The target is the minor capsid protein of Staphylococcus, possibly a single domain of it.

Target sequence: MIEYNIMQLLQNNDPFEMLFSINYTTEKDNVVTVYSVPSNAPSIYEGVVSEDSFQIVVKSSDFDKATEIAYDIQETLHKLQNVVMQIQLKTKTIPVRVFFIRSLHEPALLGVNDDDVMEYSLNFRAQLKRITDA

Starting minibinder, 94 residues: SKDDKLEVEEEIVIEDGKEVKRIKMNIKSLKQLAKAIKVLEKQIKEVEKNEKLSEKTKKKNLRMLKAVLKWFKKRLKNNKDDPIKLFFGLVIKQ

Every structure and every change in binding described here is a computational prediction, not a measurement.

Round 1 makes two replacements, R63N and L90Y. Arg63, in the binder's second helix, lies against target Asn113 and Asp114, hydrogen-bonds to their backbone and forms salt bridges with Asp114 and Asp116. Leu90, in the binder's third strand, only grazes target Leu109. Predicted binding is weaker, and no reliable complex emerges. The short, neutral asparagine probably cannot replace arginine's charge pairing, though L90Y may also contribute.

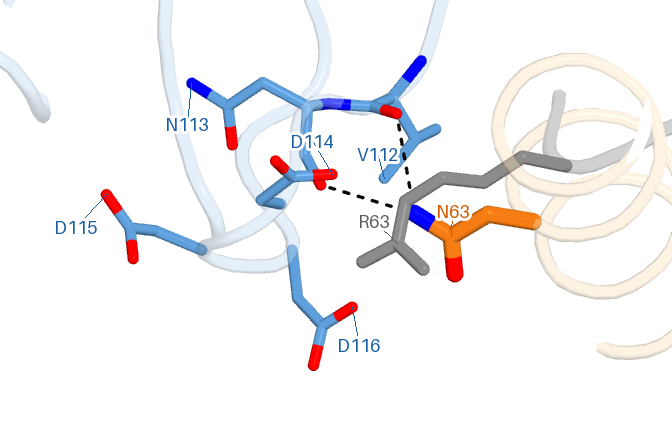
R63N near target Asn113, Asp114 and Asp116, with the old side chain in gray, the new one in orange and target residues in blue. Only one of the repeated predictions is pictured each time, with dashes for its possible hydrogen bonds; some don't hold up in repeat predictions, and the text doesn't count them.

Round 2 tries W71Y on the starting design. Binder Trp71, in the second helix, rests against target Phe63, Asp64 and Met118 and hydrogen-bonds to Asp64. Computed binding goes down, and the binder's placement becomes uncertain. Tyrosine can also donate a hydrogen bond, but its single ring likely covers this patch less fully.

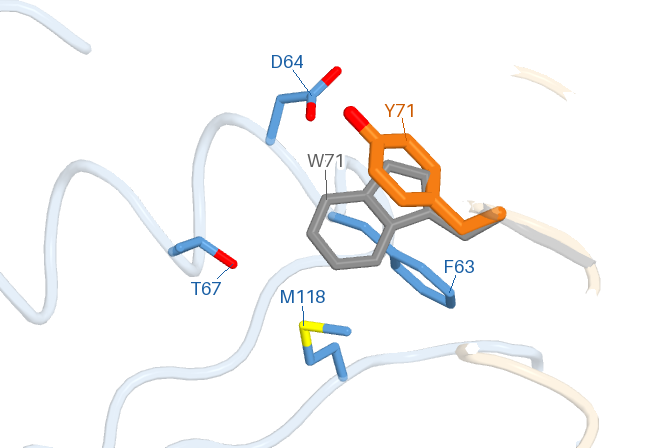
W71Y laid onto the earlier pose, with target Phe63, Asp64, Thr67 and Met118.

Round 3 combines R63W and V68F, changing the arginine that engages target Asn113, Asp114 and Asp116 and a valine of the same helix that brushes target Leu109. The pair is expected to reduce affinity. There is no dependable pose to inspect, and either the lost charge or the added bulk could be responsible.

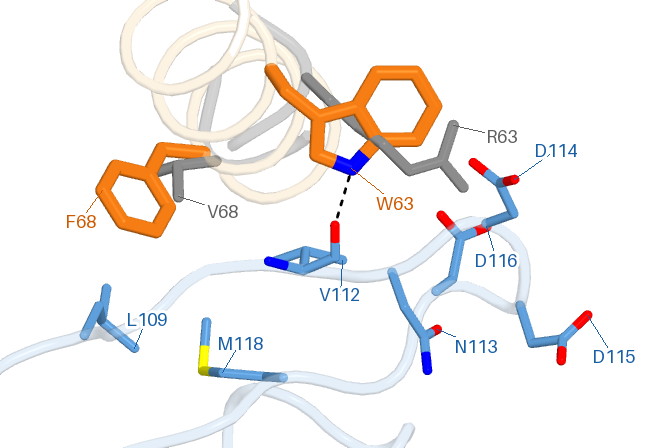
R63W and V68F with target Leu109, Val112 through Asp116, and Met118.

In round 4, R75W replaces a second-helix arginine that forms a salt bridge with target Asp64. This is predicted to impair binding and leaves the docking unresolved. Tryptophan cannot pair charges with a carboxylate, which suggests that the salt bridge is worth more here than a large ring.

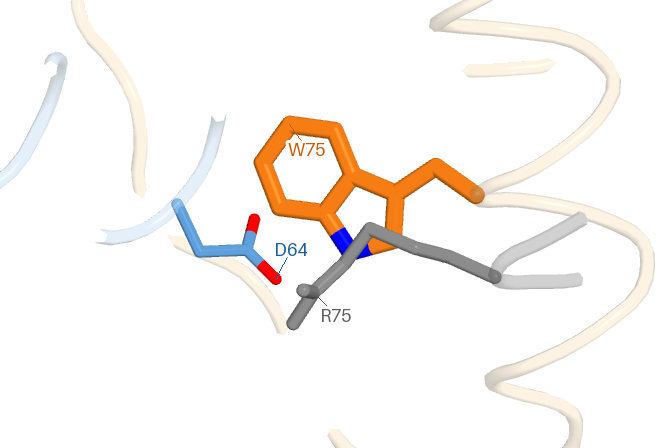
R75W beside target Asp64.

Round 5 introduces D16N in a binder loop and K56E in the second helix, where neither original residue has steady contact with the target. Predicted binding is about the same. The new residues also stay clear of the interface, which probably explains the tolerance. The starting sequence remains the working design.

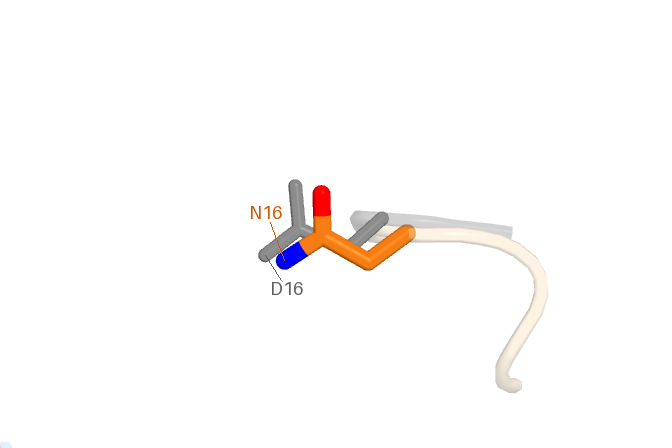
D16N, with the old binder laid onto the new pose and no target residue close enough to draw.

Round 6 tests G89L in the third strand, where the glycine makes only slight contact with target Leu109. Computed binding goes up sharply, and the variant becomes the working design. Leu89 itself merely skims target Ala108 and Leu109, but the pose shifts: binder Lys24 now lies against target Glu106 and forms a salt bridge with it, while binder Lys85 meets target Tyr71. Glycine is flexible and often destabilizes a strand, so the gain may come from a steadier strand that seats the binder differently.

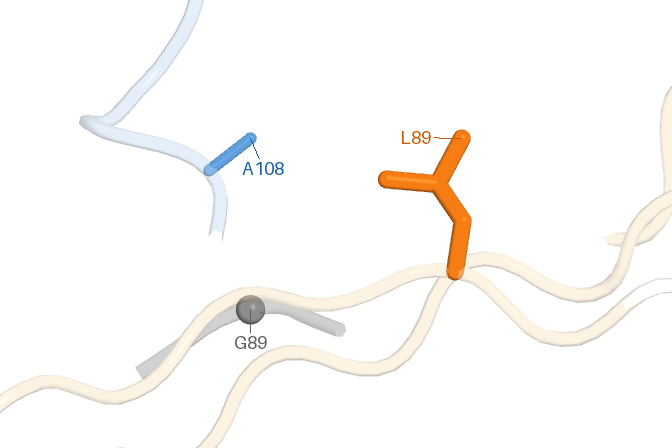
G89L near target Ala108, with the old binder laid onto the new pose.

Round 7 adds K52N in a loop and N61Q in the second helix, two binder positions with no lasting target contact. Predicted binding is stronger, and both replacements join G89L in the working design. Neither new residue engages the target, so the contacts do not explain the gain, and it cannot be assigned to one of the two.

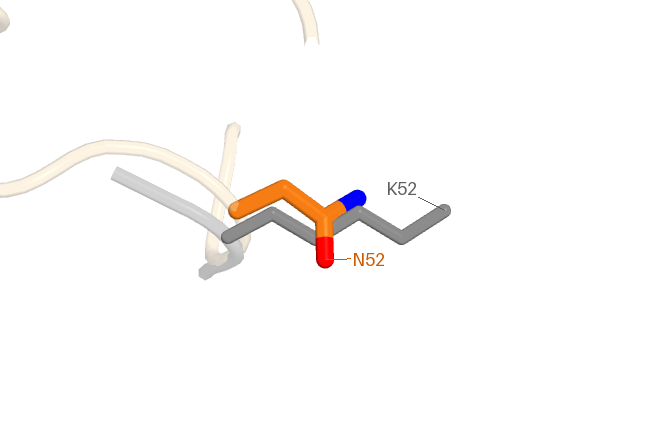
K52N, with no target residue near enough to be shown.

Round 8 makes the replacement W71F. In the working design, Trp71 touches target Phe63, Asp64, Thr67 and Met118 and retains its hydrogen bond to Asp64. The change is expected to reduce affinity greatly, and no trustworthy complex is obtained. Phenylalanine is smaller and has no side-chain donor. Taken with W71Y, this suggests that an aromatic ring alone is insufficient.

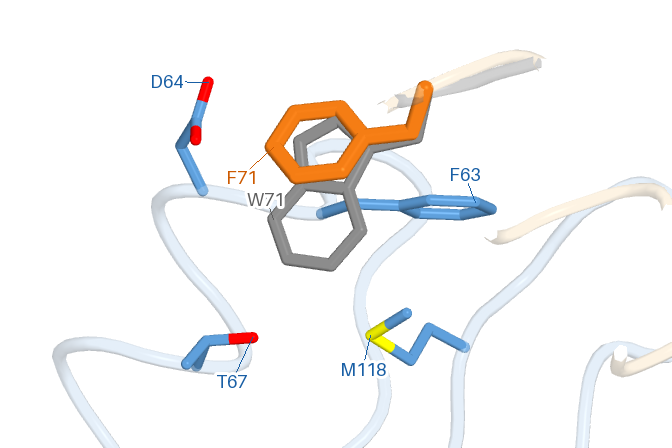
W71F laid onto the earlier pose, among target Phe63, Asp64, Thr67 and Met118.

Round 9 alters the third strand with L86G and F88Y. Binder Leu86 packs against target Leu109, which binder Phe88 touches lightly. Computed binding goes down steeply, with no well-defined pose. Glycine would remove a hydrophobic contact and could loosen the strand, although the hydroxyl added at position 88 may share the blame.

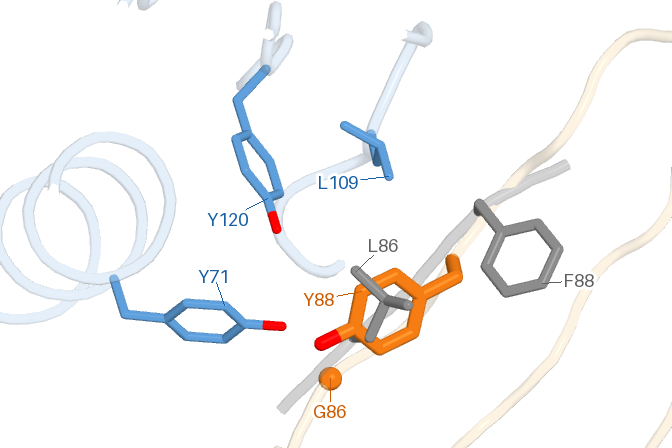
L86G and F88Y with target Tyr71, Leu109 and Tyr120.

Round 10 pairs R63P with K85E. Binder Arg63 now sits against target Asn113 and Asp114, with a salt bridge to the latter, and binder Lys85 leans on target Tyr71. Predicted binding is much weaker, and the binder cannot be placed reliably. Proline is likely to distort the helix as well as remove the salt bridge. The effect of reversing the charge at position 85 cannot be separated from that.

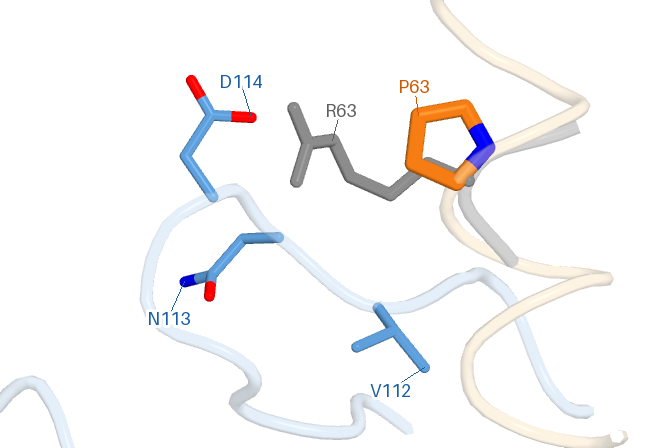
R63P laid onto the earlier pose, near target Val112, Asn113 and Asp114.

In round 11, R75Y and L89F replace the arginine paired with target Asp64 and the leucine that skims target Ala108 and Leu109. Together they are predicted to impair binding severely, leaving no credible pose. Loss of the salt bridge is a plausible cause, as in round 4. Whether position 89 accepts phenylalanine remains open.

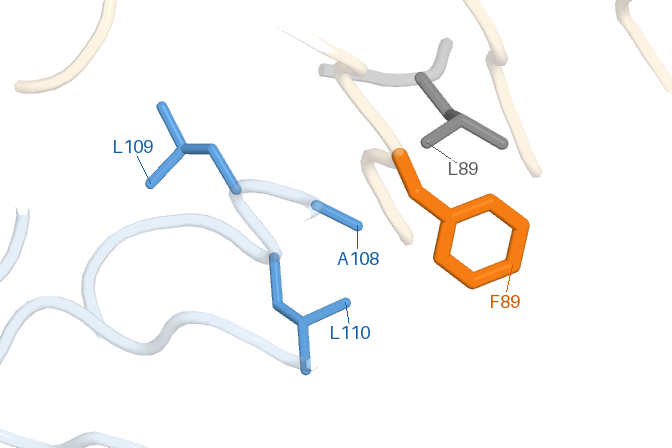
L89F alongside target Ala108, Leu109 and Leu110.

Round 12 tries K24S and K85N. Lys24, in the binder's second strand, pairs with target Glu106, and Lys85 rests on target Tyr71. Computed binding goes down by a large margin. In the shifted pose, Ser24 has no steady contact, while Asn85 makes a backbone hydrogen bond to target Tyr71. Binder Lys60 and Arg63 gain salt bridges to target Asp114 and Asp116, respectively, but Arg63 loses its packing against Asn113 and Asp114, and binder Met64 leaves target Leu109. One or both of the replaced lysines may hold the binder in its better-packed orientation.

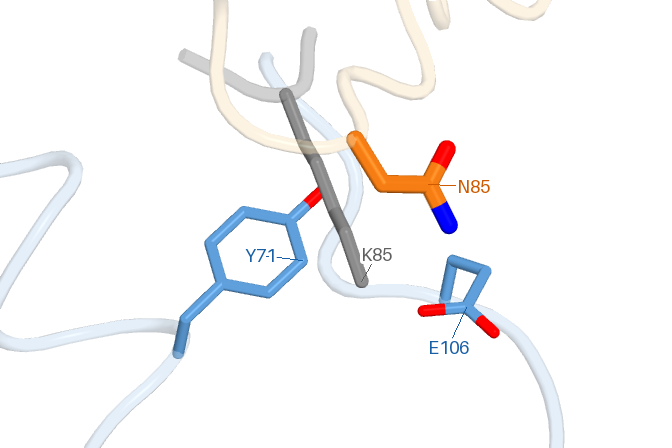
K85N with target Tyr71 and Glu106.

Round 13 combines A67F and W71Y, one turn apart on the second helix. Binder Ala67 fits against target Phe63 and Val112, and Trp71 covers target Phe63, Asp64, Thr67 and Met118. The combination is expected to reduce affinity substantially, and its docking is uncertain. Tyrosine at position 71 is already unfavorable in round 2, and phenylalanine may additionally crowd a space suited to alanine.

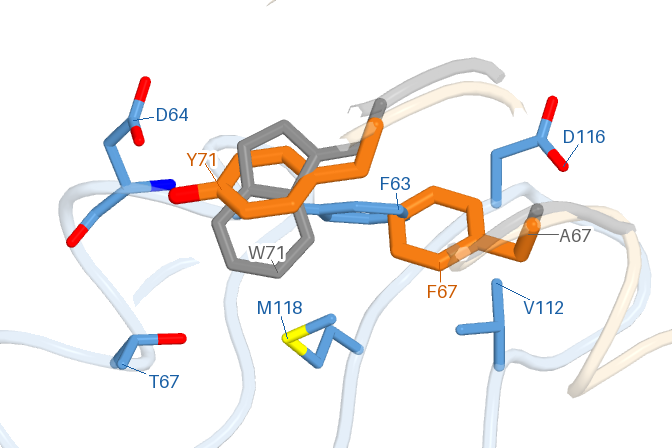
A67F and W71Y laid onto the earlier pose, with target Phe63, Asp64, Thr67, Val112 and Met118.

Round 14 tests F87K in the third strand. Binder Phe87 lies across target Glu106 and Ala108, and its backbone hydrogen-bonds to the backbone of target Leu109. Predicted binding is weaker. Lys87 keeps the backbone bond but loses the packing and gains no salt bridge to Glu106. The ring's surface appears to matter more here than a positive charge near the acid.

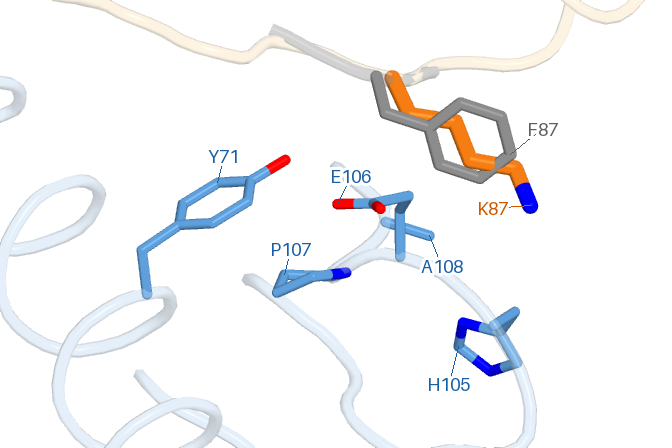
F87K near target Tyr71 and His105 through Ala108.

Round 15 introduces M64W in the second helix, where the methionine contacts target Leu109 and Gly111. The replacement is predicted to impair binding. Trp64 keeps Gly111 but trades Leu109 for target Val112. Binder Arg63 gains hydrogen bonds to the target backbone at Val112 and Asn113, and binder Lys80 reaches target Asp64, yet binder Ala67 comes away from target Phe63. The rigid indole may disturb hydrophobic packing that the new contacts do not repay.

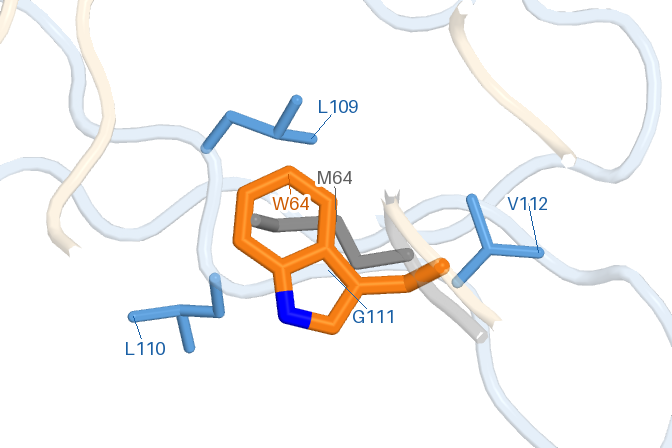
M64W beside target Leu109, Leu110, Gly111 and Val112.

Round 16 joins M64W with A67W, replacing the methionine on target Leu109 and Gly111 and the alanine on target Phe63 and Val112. Predicted binding is far weaker, with no settled pose. Since M64W alone costs less, the second tryptophan probably adds a penalty of its own, perhaps by holding the helix off the target.

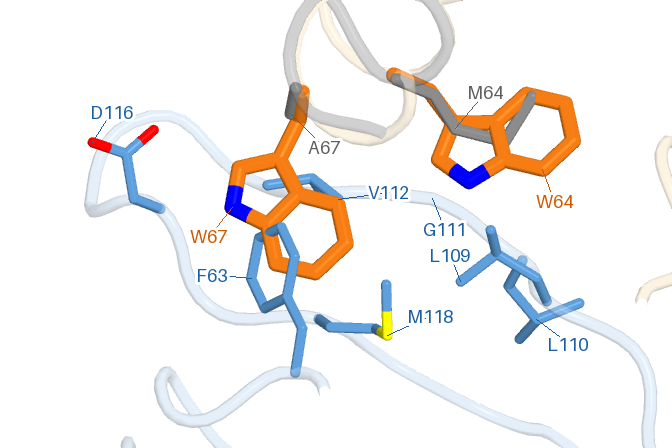
M64W and A67W laid onto the earlier pose, with target Phe63, Leu109, Gly111, Val112 and Met118.

Round 17 makes A67L and W71Y. Both original residues touch target Phe63, with Ala67 also meeting Val112 and Trp71 meeting Asp64, Thr67 and Met118 on the target. Computed binding goes down. Leu67 keeps alanine's partners and adds target Asp116, while the binder's new tyrosine contacts Phe63, Asp64 and Met118 and hydrogen-bonds to Asp64 and Thr67. The pose shifts, giving binder Lys60 and Arg63 salt bridges to target Asp114 and Asp116 and bringing binder Met64 onto Val112. However, binder Lys24 loses target Glu106, and Arg63 loses target Asn113. The new side chains seem to fit locally at the cost of contacts elsewhere.

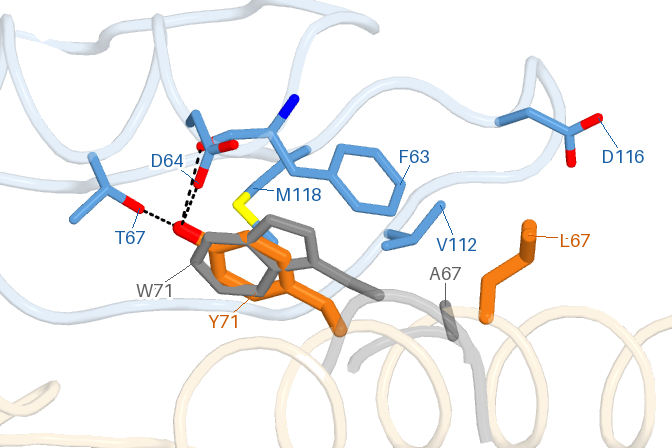
A67L and W71Y with target Phe63, Asp64, Thr67, Val112, Asp116 and Met118.

Round 18 tries L89D at the strand position that lightly touches target Ala108 and Leu109. Computed binding is essentially unchanged, and the working design keeps its leucine. Asp89 grazes Leu109, and binder Arg63 no longer rests on target Asn113. That such different side chains perform alike suggests that the gain in round 6 owes more to removing glycine than to leucine's hydrophobicity.

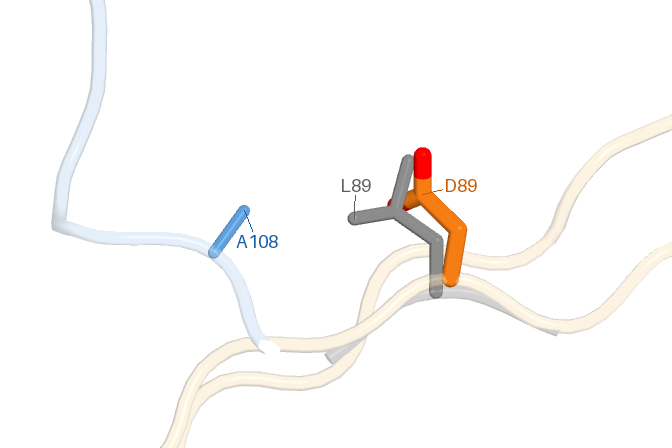
L89D near target Ala108.

Round 19 combines A67Y and V68R. Binder Ala67 sits against target Phe63 and Val112, and binder Val68 brushes target Leu109 and Met118. The replacements are predicted to impair binding strongly, and no reliable complex results. Tyrosine may be too large for position 67, while arginine brings a charge toward a hydrophobic surface. Either could account for the loss.

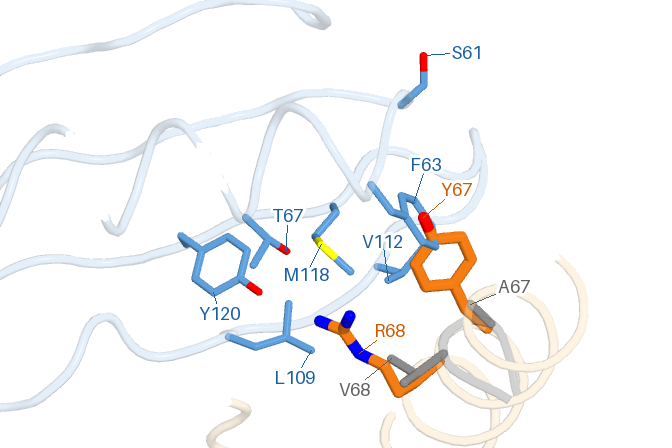
A67Y and V68R laid onto the earlier pose, with target Phe63, Thr67, Leu109, Val112, Met118 and Tyr120.

The best design overall is the working design from round 7, carrying K52N, N61Q and G89L. Its predicted binding is far stronger than that of the starting design, and its interface is modelled with confidence.

Final sequence: SKDDKLEVEEEIVIEDGKEVKRIKMNIKSLKQLAKAIKVLEKQIKEVEKNENLSEKTKKKQLRMLKAVLKWFKKRLKNNKDDPIKLFFLLVIKQ

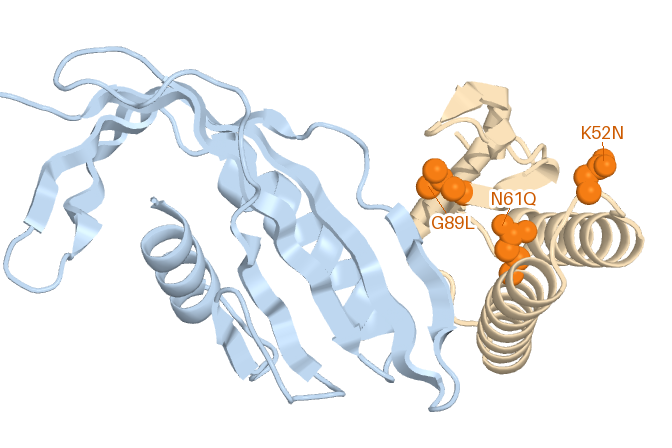
The whole final complex, with the target in pale blue, the binder in pale orange and the side chains that differ from the start as orange spheres.

The predictions favor a binder that meets this target with a helix and a strand. On the helix, they favor tryptophan at position 71 to cover target Phe63, Thr67 and Met118 and hydrogen-bond to Asp64, a small alanine at 67 against target Phe63 and Val112, and a flexible methionine at 64 over target Leu109 and Gly111. Arginines at binder positions 63 and 75 flank this patch and pair with target Asp114 and Asp64.

On the strand, the favored arrangement has binder Leu86 against target Leu109, and binder Phe87 across target Glu106 and Ala108 with a backbone hydrogen bond to Leu109. Position 89 does well with leucine or aspartate in place of glycine. Binder Lys24 and Lys85, which meet target Glu106 and Tyr71, are best kept together, as are binder Asn52 and Gln61, whose joint benefit is unexplained.

The predictions argue against smaller rings at binder position 71, tryptophan at 64, lysine at 87, glycine in the contacting strand and replacing either arginine. Larger residues at 67 and proline in the helix also look unfavorable, although they appear only alongside other replacements. Extra polar contacts are no assurance of better computed binding when existing packing is lost to make them.